# An antibody Fv against Helmi_02360, edit by edit

The target is the UPF0473 protein Helmi_02360 from Heliobacterium modesticaldum. Its binding site spans helix, strands and loops, with many acidic side chains surrounding hydrophobic patches.

Target sequence: MDQEQENIIVLTDEDGNELEFEELDRVEVDGKEYAILLPLDDEEDEAIILRVEYEENGEEVFSHIEDDEEWEKVADFWQELSEEDGEEE

Starting antibody: VH: QVQLVQSGAEVKKPGASVKVSCKASGYTFTFYNMHWVRQAPGQGLEWMGYINPEKGRTKYHQNFKDRVTMTRDTSISTAYMELSRLRSDDTAVYYCARDKRYRSAGGVFQYWGQGTTVTVSS VL: DIVMSQSPSSLSASVGDRVTITCKSSQSLYDEWKGRNLLAWYQQKPGKSPKLLIYWAKRLQSGVPDRFSGSGSGTDFTLTISSLQPEDFATYYCQQYYSGVTFGQGTKLEIK

A model of the two together, with the target as the first chain:
């Protein structure tokens, strides 16, 4: 059984270089939206977590979670969701 | 409570192999990479590699890739590290160590086994 | 490998002293996408496994006393103990996890 995934997001670094990510998940914590992204060139299978906001034209804006407690709350929530999905099997 | 319990001390001759076990409890074994780190007497910490227990995939530090094999048995939540062609300078305490977080903060070791002393003497 | 250099190799200090230990990496440990420096500090007492003190260069691990703090960015990092206690006698290691894993050679802290 194959699941086709087309959740590729392209983001630009501070130098203007584009990097492609697979969106693994999208979560809401405390009324704020976050994206869990896996760099397509990452051999370590290591995801990043970014905050998602929207401009008035509906365009997504991704930003760092500078507050460590906010970051860890989101990471904890995502981990709990991932553990629950595994247990259904 | 997360626990990593390692097998007991080993005494080996040069040229032999040693297989150290690390039994995990208190968490979902397949969710976290398991790393192996060694420490020779009076020296610092040396990272050897890790295994992803879900898929069995491994990454080894270049210094060990020809001699180390990391495996696991998910049915008993146990990781293994085997080092072959032992030399006297392989005498060390060998630790298993677990990543702190699921897929988002790899390489930070909050949980460690108690260590397994391997002595290689002629 | 990213080389991690600690200084000093050893030091002696009295209870109540402020102690600093430095760690330098051969390349930047700042990860642009994570927005953090991927550096950790560990404490190890004789005969014991290492204990995580700090990660992300500055974030204190839960359960670690707040007299421990981390600072620095890029290639230069510092661990500070603001008021040394008798139980802080140990060897301290920095560790990069930006690319693979490398530890510093350790700093032995003796309390006198």
């Amino acid at each position: 059984m194959d699941q086709e995934q087309e959740n590729i997001i392209v983001l630009t670094d501070e130098d203007g270089n584009e990097l492609e990510f697979e969106e693994l998940d999208r979560v809401e914590v405390d009324g704020k939206e976050y994206a869990i992204l896996l760099p397509l060139d990452d051999e370590e299978d290591e995801a990043i977590i970014l905050r998602v906001e929207y401009e008035e034209n509906g365009e997504e804006v991704f930003s760092h979670i500078e507050d460590d407690e906010e970051w860890e709350k989101v990471a904890d929530f995502w981990q709990e969701l991932s553990e629950e999905d595994g247990e259904e099997e | 409570q997360v626990q990593l319990v390692q097998s007991g001390a080993e005494v080996k001759k040069p040229g032999a192999s040693v297989k150290v076990s690390c039994k995990a409890s208190g968490y979902t074994f397949t969710f976290y990479n398991m790393h192996w780190v060694r420490q020779a007497p009076g020296q610092g910490l040396e990272w050897m590699g890790y295994i992803n227990p879900e898929k069995g995939r491994t990454k080894y530090h270049q210094n060990f890739k020809d001699r180390v094999t990391m495996t696991r048995d998910t049915s008993i939540s146990t990781a293994y590290m085997e080092l072959s062609r032992l030399r006297s300078d392989d005498t060390a305490v060998y630790y298993c160590a677990r990543d702190k977080r699921y897929r988002s903060a790899g390489g930070v070791f909050q949980y460690w086994g108690q260590g397994t002393t391997v002595t290689v003497s002629s | 490998d990213i080389v991690m250099s600690q200084s000093p190799s050893s030091l002696s200090a009295s209870v109540g002293d402020r102690v600093t230990i430095t760690c330098k990496s051969s390349q930047s440990l700042y990860d642009e996408w994570k927005g953090r420096n991927l550096l950790a500090w560990y404490q190890q007492k004789p005969g014991k496994s290492p204990k995580l003190l700090i990660y992300w260069a500055k974030r204190l691990q839960s359960g670690v006393p707040d007299r421990f703090s981390g600072s620095g960015s890029g290639t230069d990092f510092t661990l500070t103990i603001s008021s040394l206690q008798p139980e802080d006698f140990a060897t301290y290691y920095c560790q990069q996890y930006y690319s693979g894993v490398t530890f510093g050679q350790g700093t032995k802290l003796e309390i006198k």

Numbering is sequential along each chain shown. The structures are computed rather than measured, as is every verdict on whether an edit strengthens, weakens or maintains binding. Each candidate is built from, and compared with, the best design so far, called the parent sequence.

## Candidate 1

What does light-chain K34Y do to predicted binding?

It makes little difference, and the parent sequence stays. Lysine forms a salt bridge with target E46 and rests against I48. Tyrosine keeps the I48 contact, reaches target W71 and hydrogen-bonds to the A47 backbone, apparently an even trade for the charge pair.

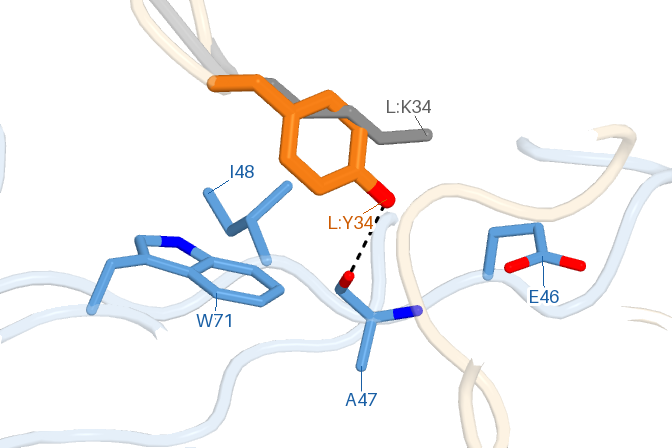
Light-chain K34Y, with the old side chain gray, the new one orange, and target E46, A47, I48 and W71 blue. Throughout, dashed lines are the polar contacts of just the one model drawn; the discussion ignores those that don't recur across predictions.

## Candidate 2

How does heavy-chain G106I fare?

The modelled interaction gets slightly stronger, and the edit enters the parent sequence. This CDR-H3 glycine offers only a backbone hydrogen bond to target E46. Isoleucine lays a side chain against target E44 and E46, suggesting that even an acidic loop offers useful packing surface.

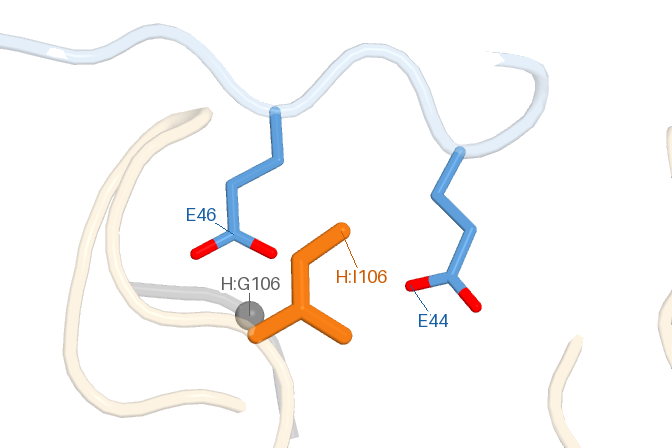
Heavy-chain G106I beside target E44 and E46.

## Candidate 3

What follows from heavy-chain F31R+R101E?

The pair is predicted to impair binding greatly and is dropped. Heavy-chain R101 forms salt bridges with E72 and D76 on the target helix, whereas glutamate confronts them with like charge. Heavy-chain R31 keeps phenylalanine's contact with target E83 and adds a bond to the S82 backbone. Repulsion is a plausible cost, but neither edit is tested alone.

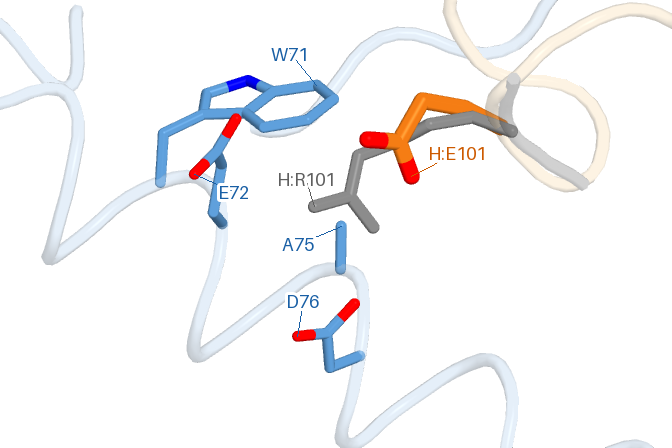
Heavy-chain R101E with target W71, E72, A75 and D76.

## Candidate 4

Where does heavy-chain Y32H+R101E with light-chain K34Y rank?

It ranks far lower, leaving the parent sequence unchanged. Histidine preserves the hydrogen bond to target Q79, but the other edits remove salt bridges to target E72, D76 and E46. Unedited heavy-chain R103 also loses its hold on target D45, A47 and W78, so a wider disturbance of CDR-H3 may contribute.

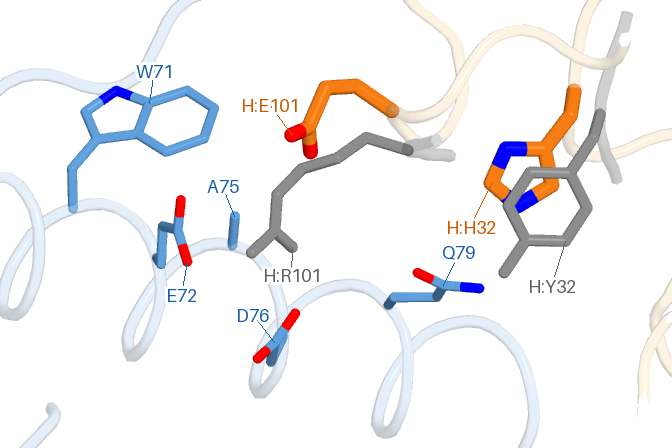
Heavy-chain Y32H+R101E near target W71, E72, D76 and Q79.

## Candidate 5

How does the interface respond to light-chain W33R?

The modelled interface deteriorates, so tryptophan stays. Its broad ring covers target L11, T12, D13, L19, F21 and I48, a largely hydrophobic patch on the strands. Arginine retains only L19 and I48, with a backbone bond to target H64. Positive charge seems a poor substitute for that coverage, even on an acidic protein.

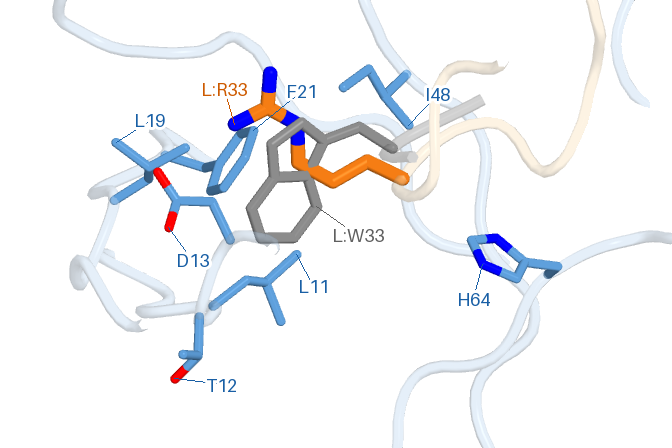
Light-chain W33R against target L11, L19, F21, I48 and H64.

## Candidate 6

What happens when heavy-chain Y32H+R101E accompanies light-chain E32F?

The calculation favors the combination, and all three edits are carried forward. Light-chain E32 sits near the like charges of target D13 and E14, while phenylalanine packs against both without repulsion. Heavy-chain H32 only grazes target Q79, and E101 again forfeits its salt bridges. Since those heavy-chain edits also appear in candidate 4, E32F is the likeliest source of the gain, though it is not isolated.

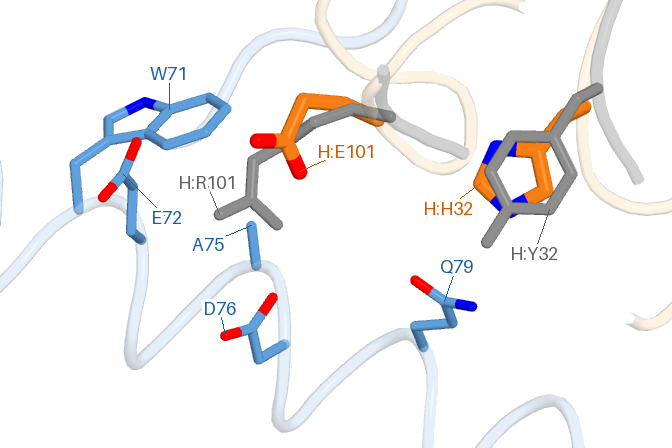
Heavy-chain Y32H+R101E facing target W71, E72, D76 and Q79.

## Candidate 7

How does heavy-chain H32Y+S104I with light-chain K34Q compare?

It ranks slightly lower and is set aside. Tyrosine restores the hydrogen bond to target Q79, and isoleucine extends serine's packing to target A47, A75 and W78. Glutamine, however, reduces the salt bridge with target E46 to a hydrogen bond and leaves I48. The added packing brings no net benefit in this combination.

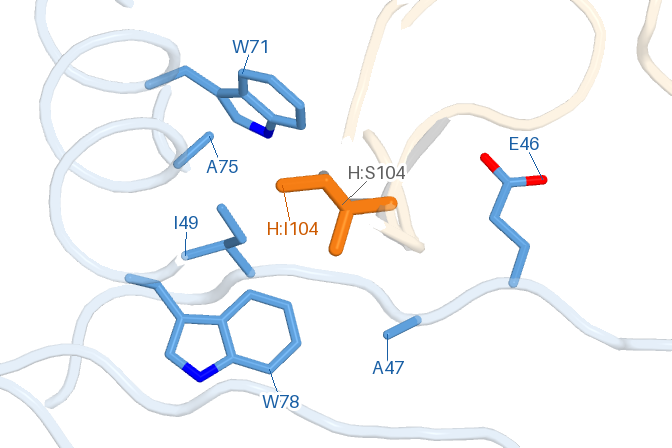
Heavy-chain S104I among target A47, I49, W71, A75 and W78.

## Candidate 8

What is the effect of heavy-chain H32Y+E101R with light-chain F32S?

Predicted binding is about the same, and the parent sequence stands. The heavy-chain reversions recover bonds to target Q79, E72 and D76, while serine replaces phenylalanine's packing with a hydrogen bond to target D13. This design differs from candidate 2 only by serine in place of light-chain E32, supporting the idea that glutamate there is a liability.

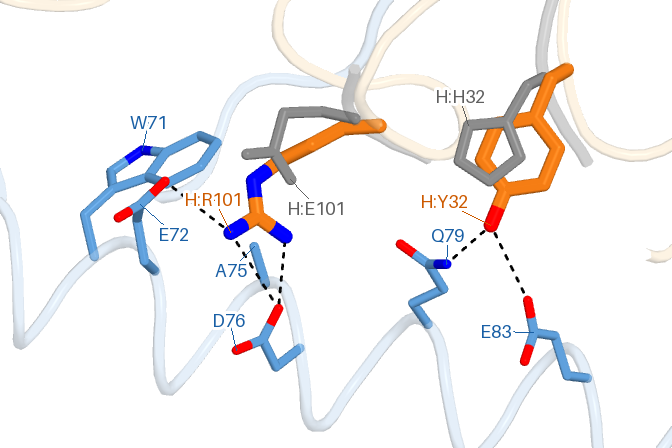
Heavy-chain H32Y+E101R with target E72, D76, Q79 and E83.

## Candidate 9

What does the calculation make of heavy-chain N52R with light-chain R36M?

It strongly disfavors the pair, and neither edit is kept. Light-chain R36 bonds to the target I65 backbone, pairs with D68 and lies against W71, while methionine merely brushes target I65 and E66. Heavy-chain R52 gains a salt bridge to target D45. The lost light-chain network is the more likely cause.

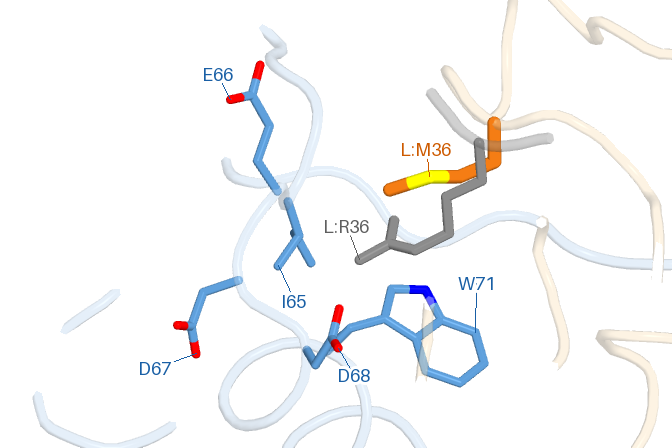
Light-chain R36M near target I65, E66, D68 and W71.

## Candidate 10

How does heavy-chain F31G+I106G affect the modelled interaction?

It gets weaker, so both side chains remain. Removing phenylalanine gives up packing against target Q79, S82 and E83. Removing isoleucine gives up packing against target D45 and E46, leaving a backbone bond. The result agrees with candidate 2, although the share due to F31G is unknown.

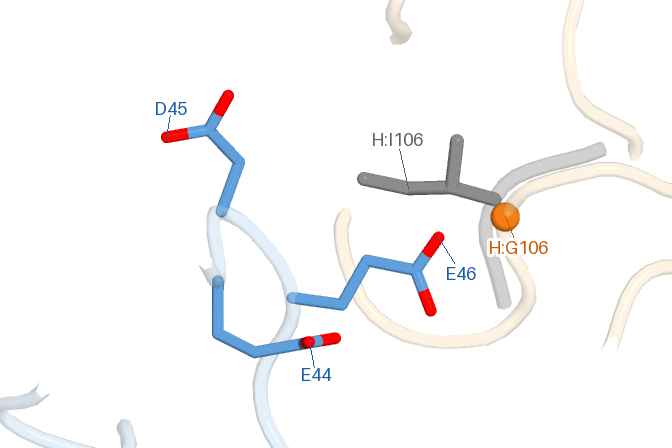
Heavy-chain I106G beside target E44, D45 and E46.

## Candidate 11

Where does heavy-chain R57N with light-chain Y30M land?

It ranks about level with the parent sequence, which is retained. Asparagine loses arginine's bonds to target D42, E43 and D45, but heavy-chain K55 and R103 pick up salt bridges to D45 and may compensate. Light-chain Y30 scarcely reaches target H64, so methionine has little contact to lose.

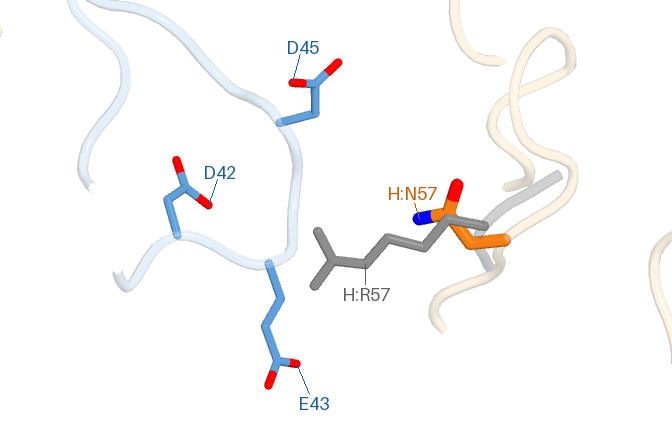
Heavy-chain R57N with target D42, E43 and D45.

## Candidate 12

What comes of heavy-chain Y102R?

It is predicted to impair binding and is not adopted. Tyrosine lies along target W78, Q79 and S82. Arginine keeps the hydrogen bond to S82 but packs only against W78, and neighboring heavy-chain R103 loses its own contact with that tryptophan. This stretch of helix appears to suit an aromatic ring better than a flexible, charged chain.

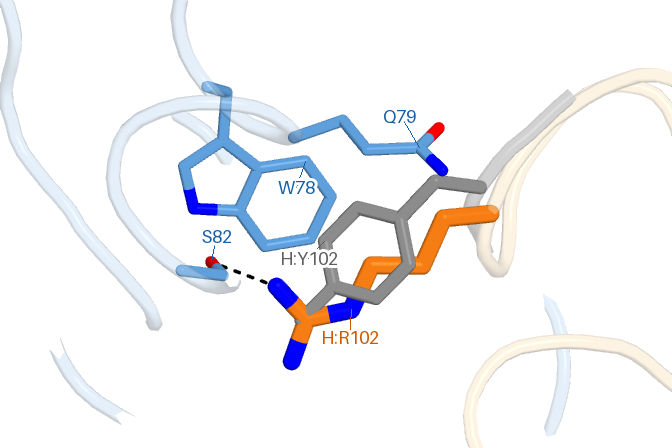
Heavy-chain Y102R alongside target W78, Q79 and S82.

## Candidate 13

How does heavy-chain R103N with light-chain G35K+R59H perform?

The modelled interface deteriorates sharply, and the parent sequence holds. Asparagine loses arginine's backbone bond to target A47 and its packing against W78. Light-chain H59 bonds to target D68 but lacks the salt bridge to E72, while light-chain K35 adds contact with target H64 and E66. Either set of losses could account for the drop.

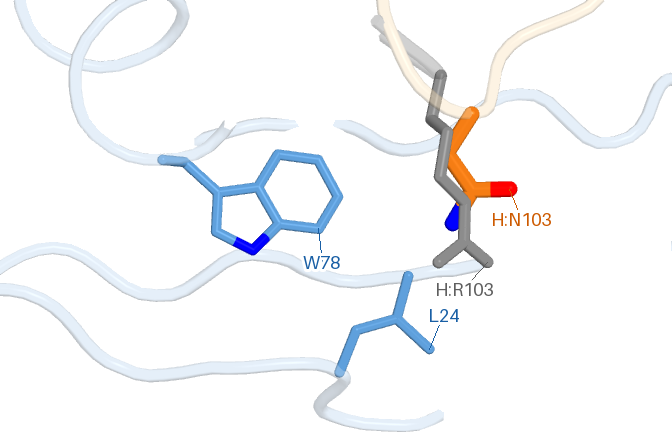
Heavy-chain R103N near target L24 and W78.

## Candidate 14

What is predicted for heavy-chain R103V with light-chain R36Y?

The modelled interaction gets much weaker, so both arginines stay. Valine preserves the backbone bond to target A47 and contact with W78. Tyrosine still meets target D68 and W71 but lacks the salt bridge and the bond to the I65 backbone. Together with candidate 9, this points toward light-chain R36 as important, without clearing R103V.

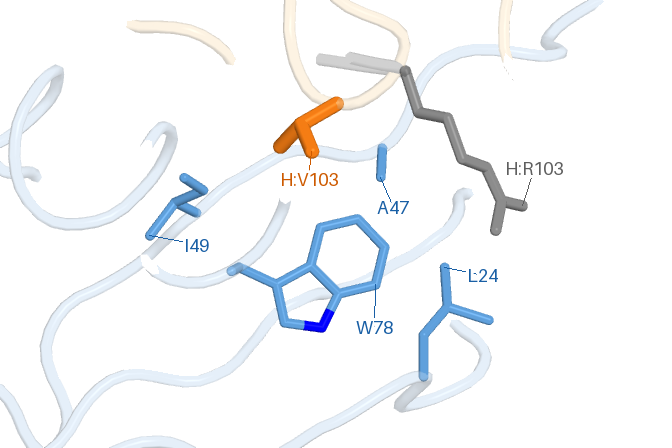
Heavy-chain R103V among target L24, A47, I49 and W78.

## Candidate 15

How does light-chain K34Y+G35D fare?

It is predicted to improve binding and becomes the parent sequence. Tyrosine exchanges lysine's salt bridge with target E46 for a hydrogen bond, keeps I48, and adds W71 and the A47 backbone. Aspartate rests against target H64, which glycine hardly reaches, despite the like charge of nearby E66. K34Y alone is neutral in candidate 1, so the gain may depend on G35D or the intervening edits.

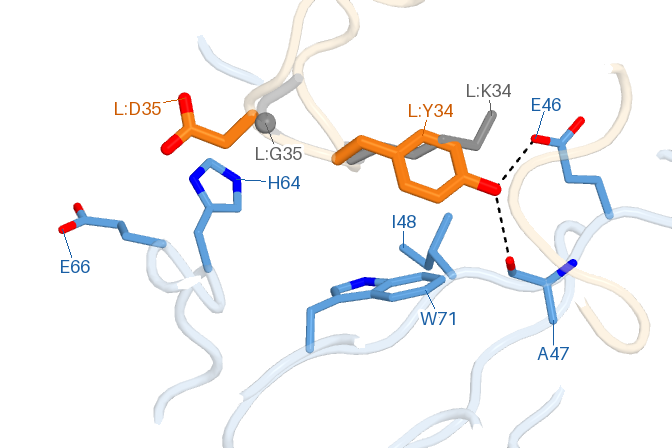
Light-chain K34Y+G35D with target E46, A47, I48, H64, E66 and W71.

## Candidate 16

What does light-chain F32Y+D35N do to the ranking?

The ranking is essentially unchanged, and neither edit is taken up. Tyrosine covers target D13, E14 and H64 as phenylalanine does. Asparagine keeps aspartate's contact with target H64 and hydrogen-bonds to E66. This suggests that packing matters more than charge at light-chain position 35.

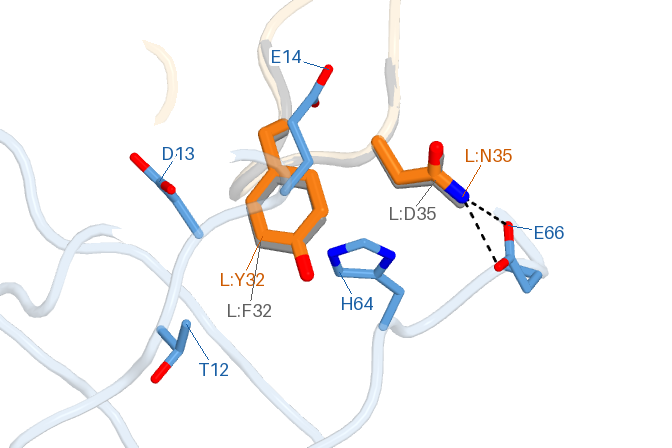
Light-chain F32Y+D35N beside target D13, E14, H64 and E66.

## Candidate 17

How is light-chain F32L judged?

The calculation disfavors it, and phenylalanine remains. Leucine still touches target D13 and E14 and keeps the backbone bond to H64, but no longer packs against that histidine. Light-chain Y34 and R36 also lose some packing. Avoiding negative charge is evidently not the whole story here, and a ring may help seat CDR-L1.

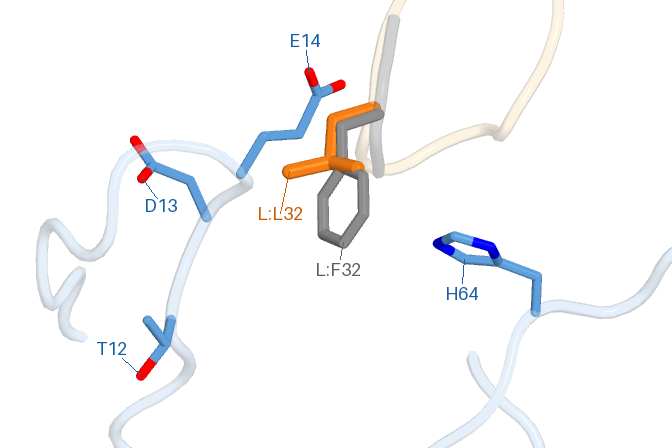
Light-chain F32L near target T12, D13, E14 and H64.

## Candidate 18

What results from heavy-chain F31D+S104V?

The modelled interaction holds about steady, and the parent sequence is kept. Aspartate trades some of phenylalanine's packing for a hydrogen bond to target Q79, close to the like charge of E83. Valine replaces serine's bond to the target A47 backbone with packing against A47 and I49. Both positions may be tolerant, or their effects may cancel.

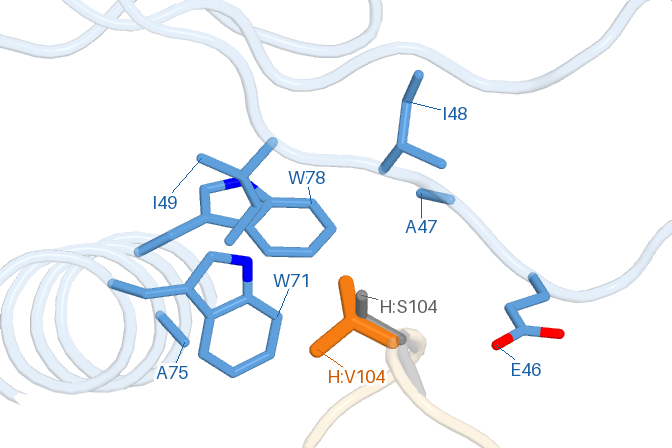
Heavy-chain S104V among target A47, I49, W71 and W78.

## The best design and what the target favors

Candidate 15 is the best design, ranking far higher than the start with a confidently predicted interface. It carries heavy-chain Y32H+R101E+G106I and light-chain E32F+K34Y+G35D.

Final sequence: VH: QVQLVQSGAEVKKPGASVKVSCKASGYTFTFHNMHWVRQAPGQGLEWMGYINPEKGRTKYHQNFKDRVTMTRDTSISTAYMELSRLRSDDTAVYYCARDKEYRSAIGVFQYWGQGTTVTVSS VL: DIVMSQSPSSLSASVGDRVTITCKSSQSLYDFWYDRNLLAWYQQKPGKSPKLLIYWAKRLQSGVPDRFSGSGSGTDFTLTISSLQPEDFATYYCQQYYSGVTFGQGTKLEIK

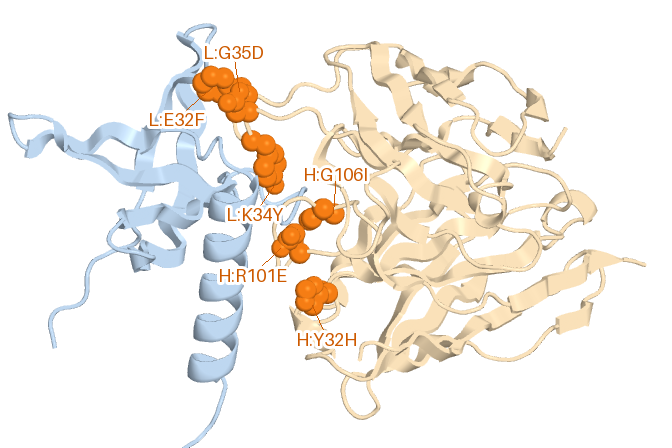
The whole final complex, with the target pale blue, the binder pale orange, and side chains that differ from the start as orange spheres.

The predictions favor an interface carried by CDR-L1 and CDR-H3. On the light chain, they favor W33 over the hydrophobic strand patch, phenylalanine or tyrosine at position 32, and Y34 together with aspartate or asparagine at 35. On the heavy chain, they favor Y102 against the helix and, modestly, isoleucine at 106 against the acidic loop. Light-chain R36 and heavy-chain R103 look worth preserving, although the evidence comes from combined edits.

The calculations argue against glutamate beside target D13 and E14, against stripping packing side chains to glycine, and against exchanging well-seated aromatic rings for arginine. Salt bridges from heavy-chain R57 and R101 can be given up in some combinations. Acidic as this target is, the predictions favor close aromatic packing, with positive charge at specific places such as opposite target D68.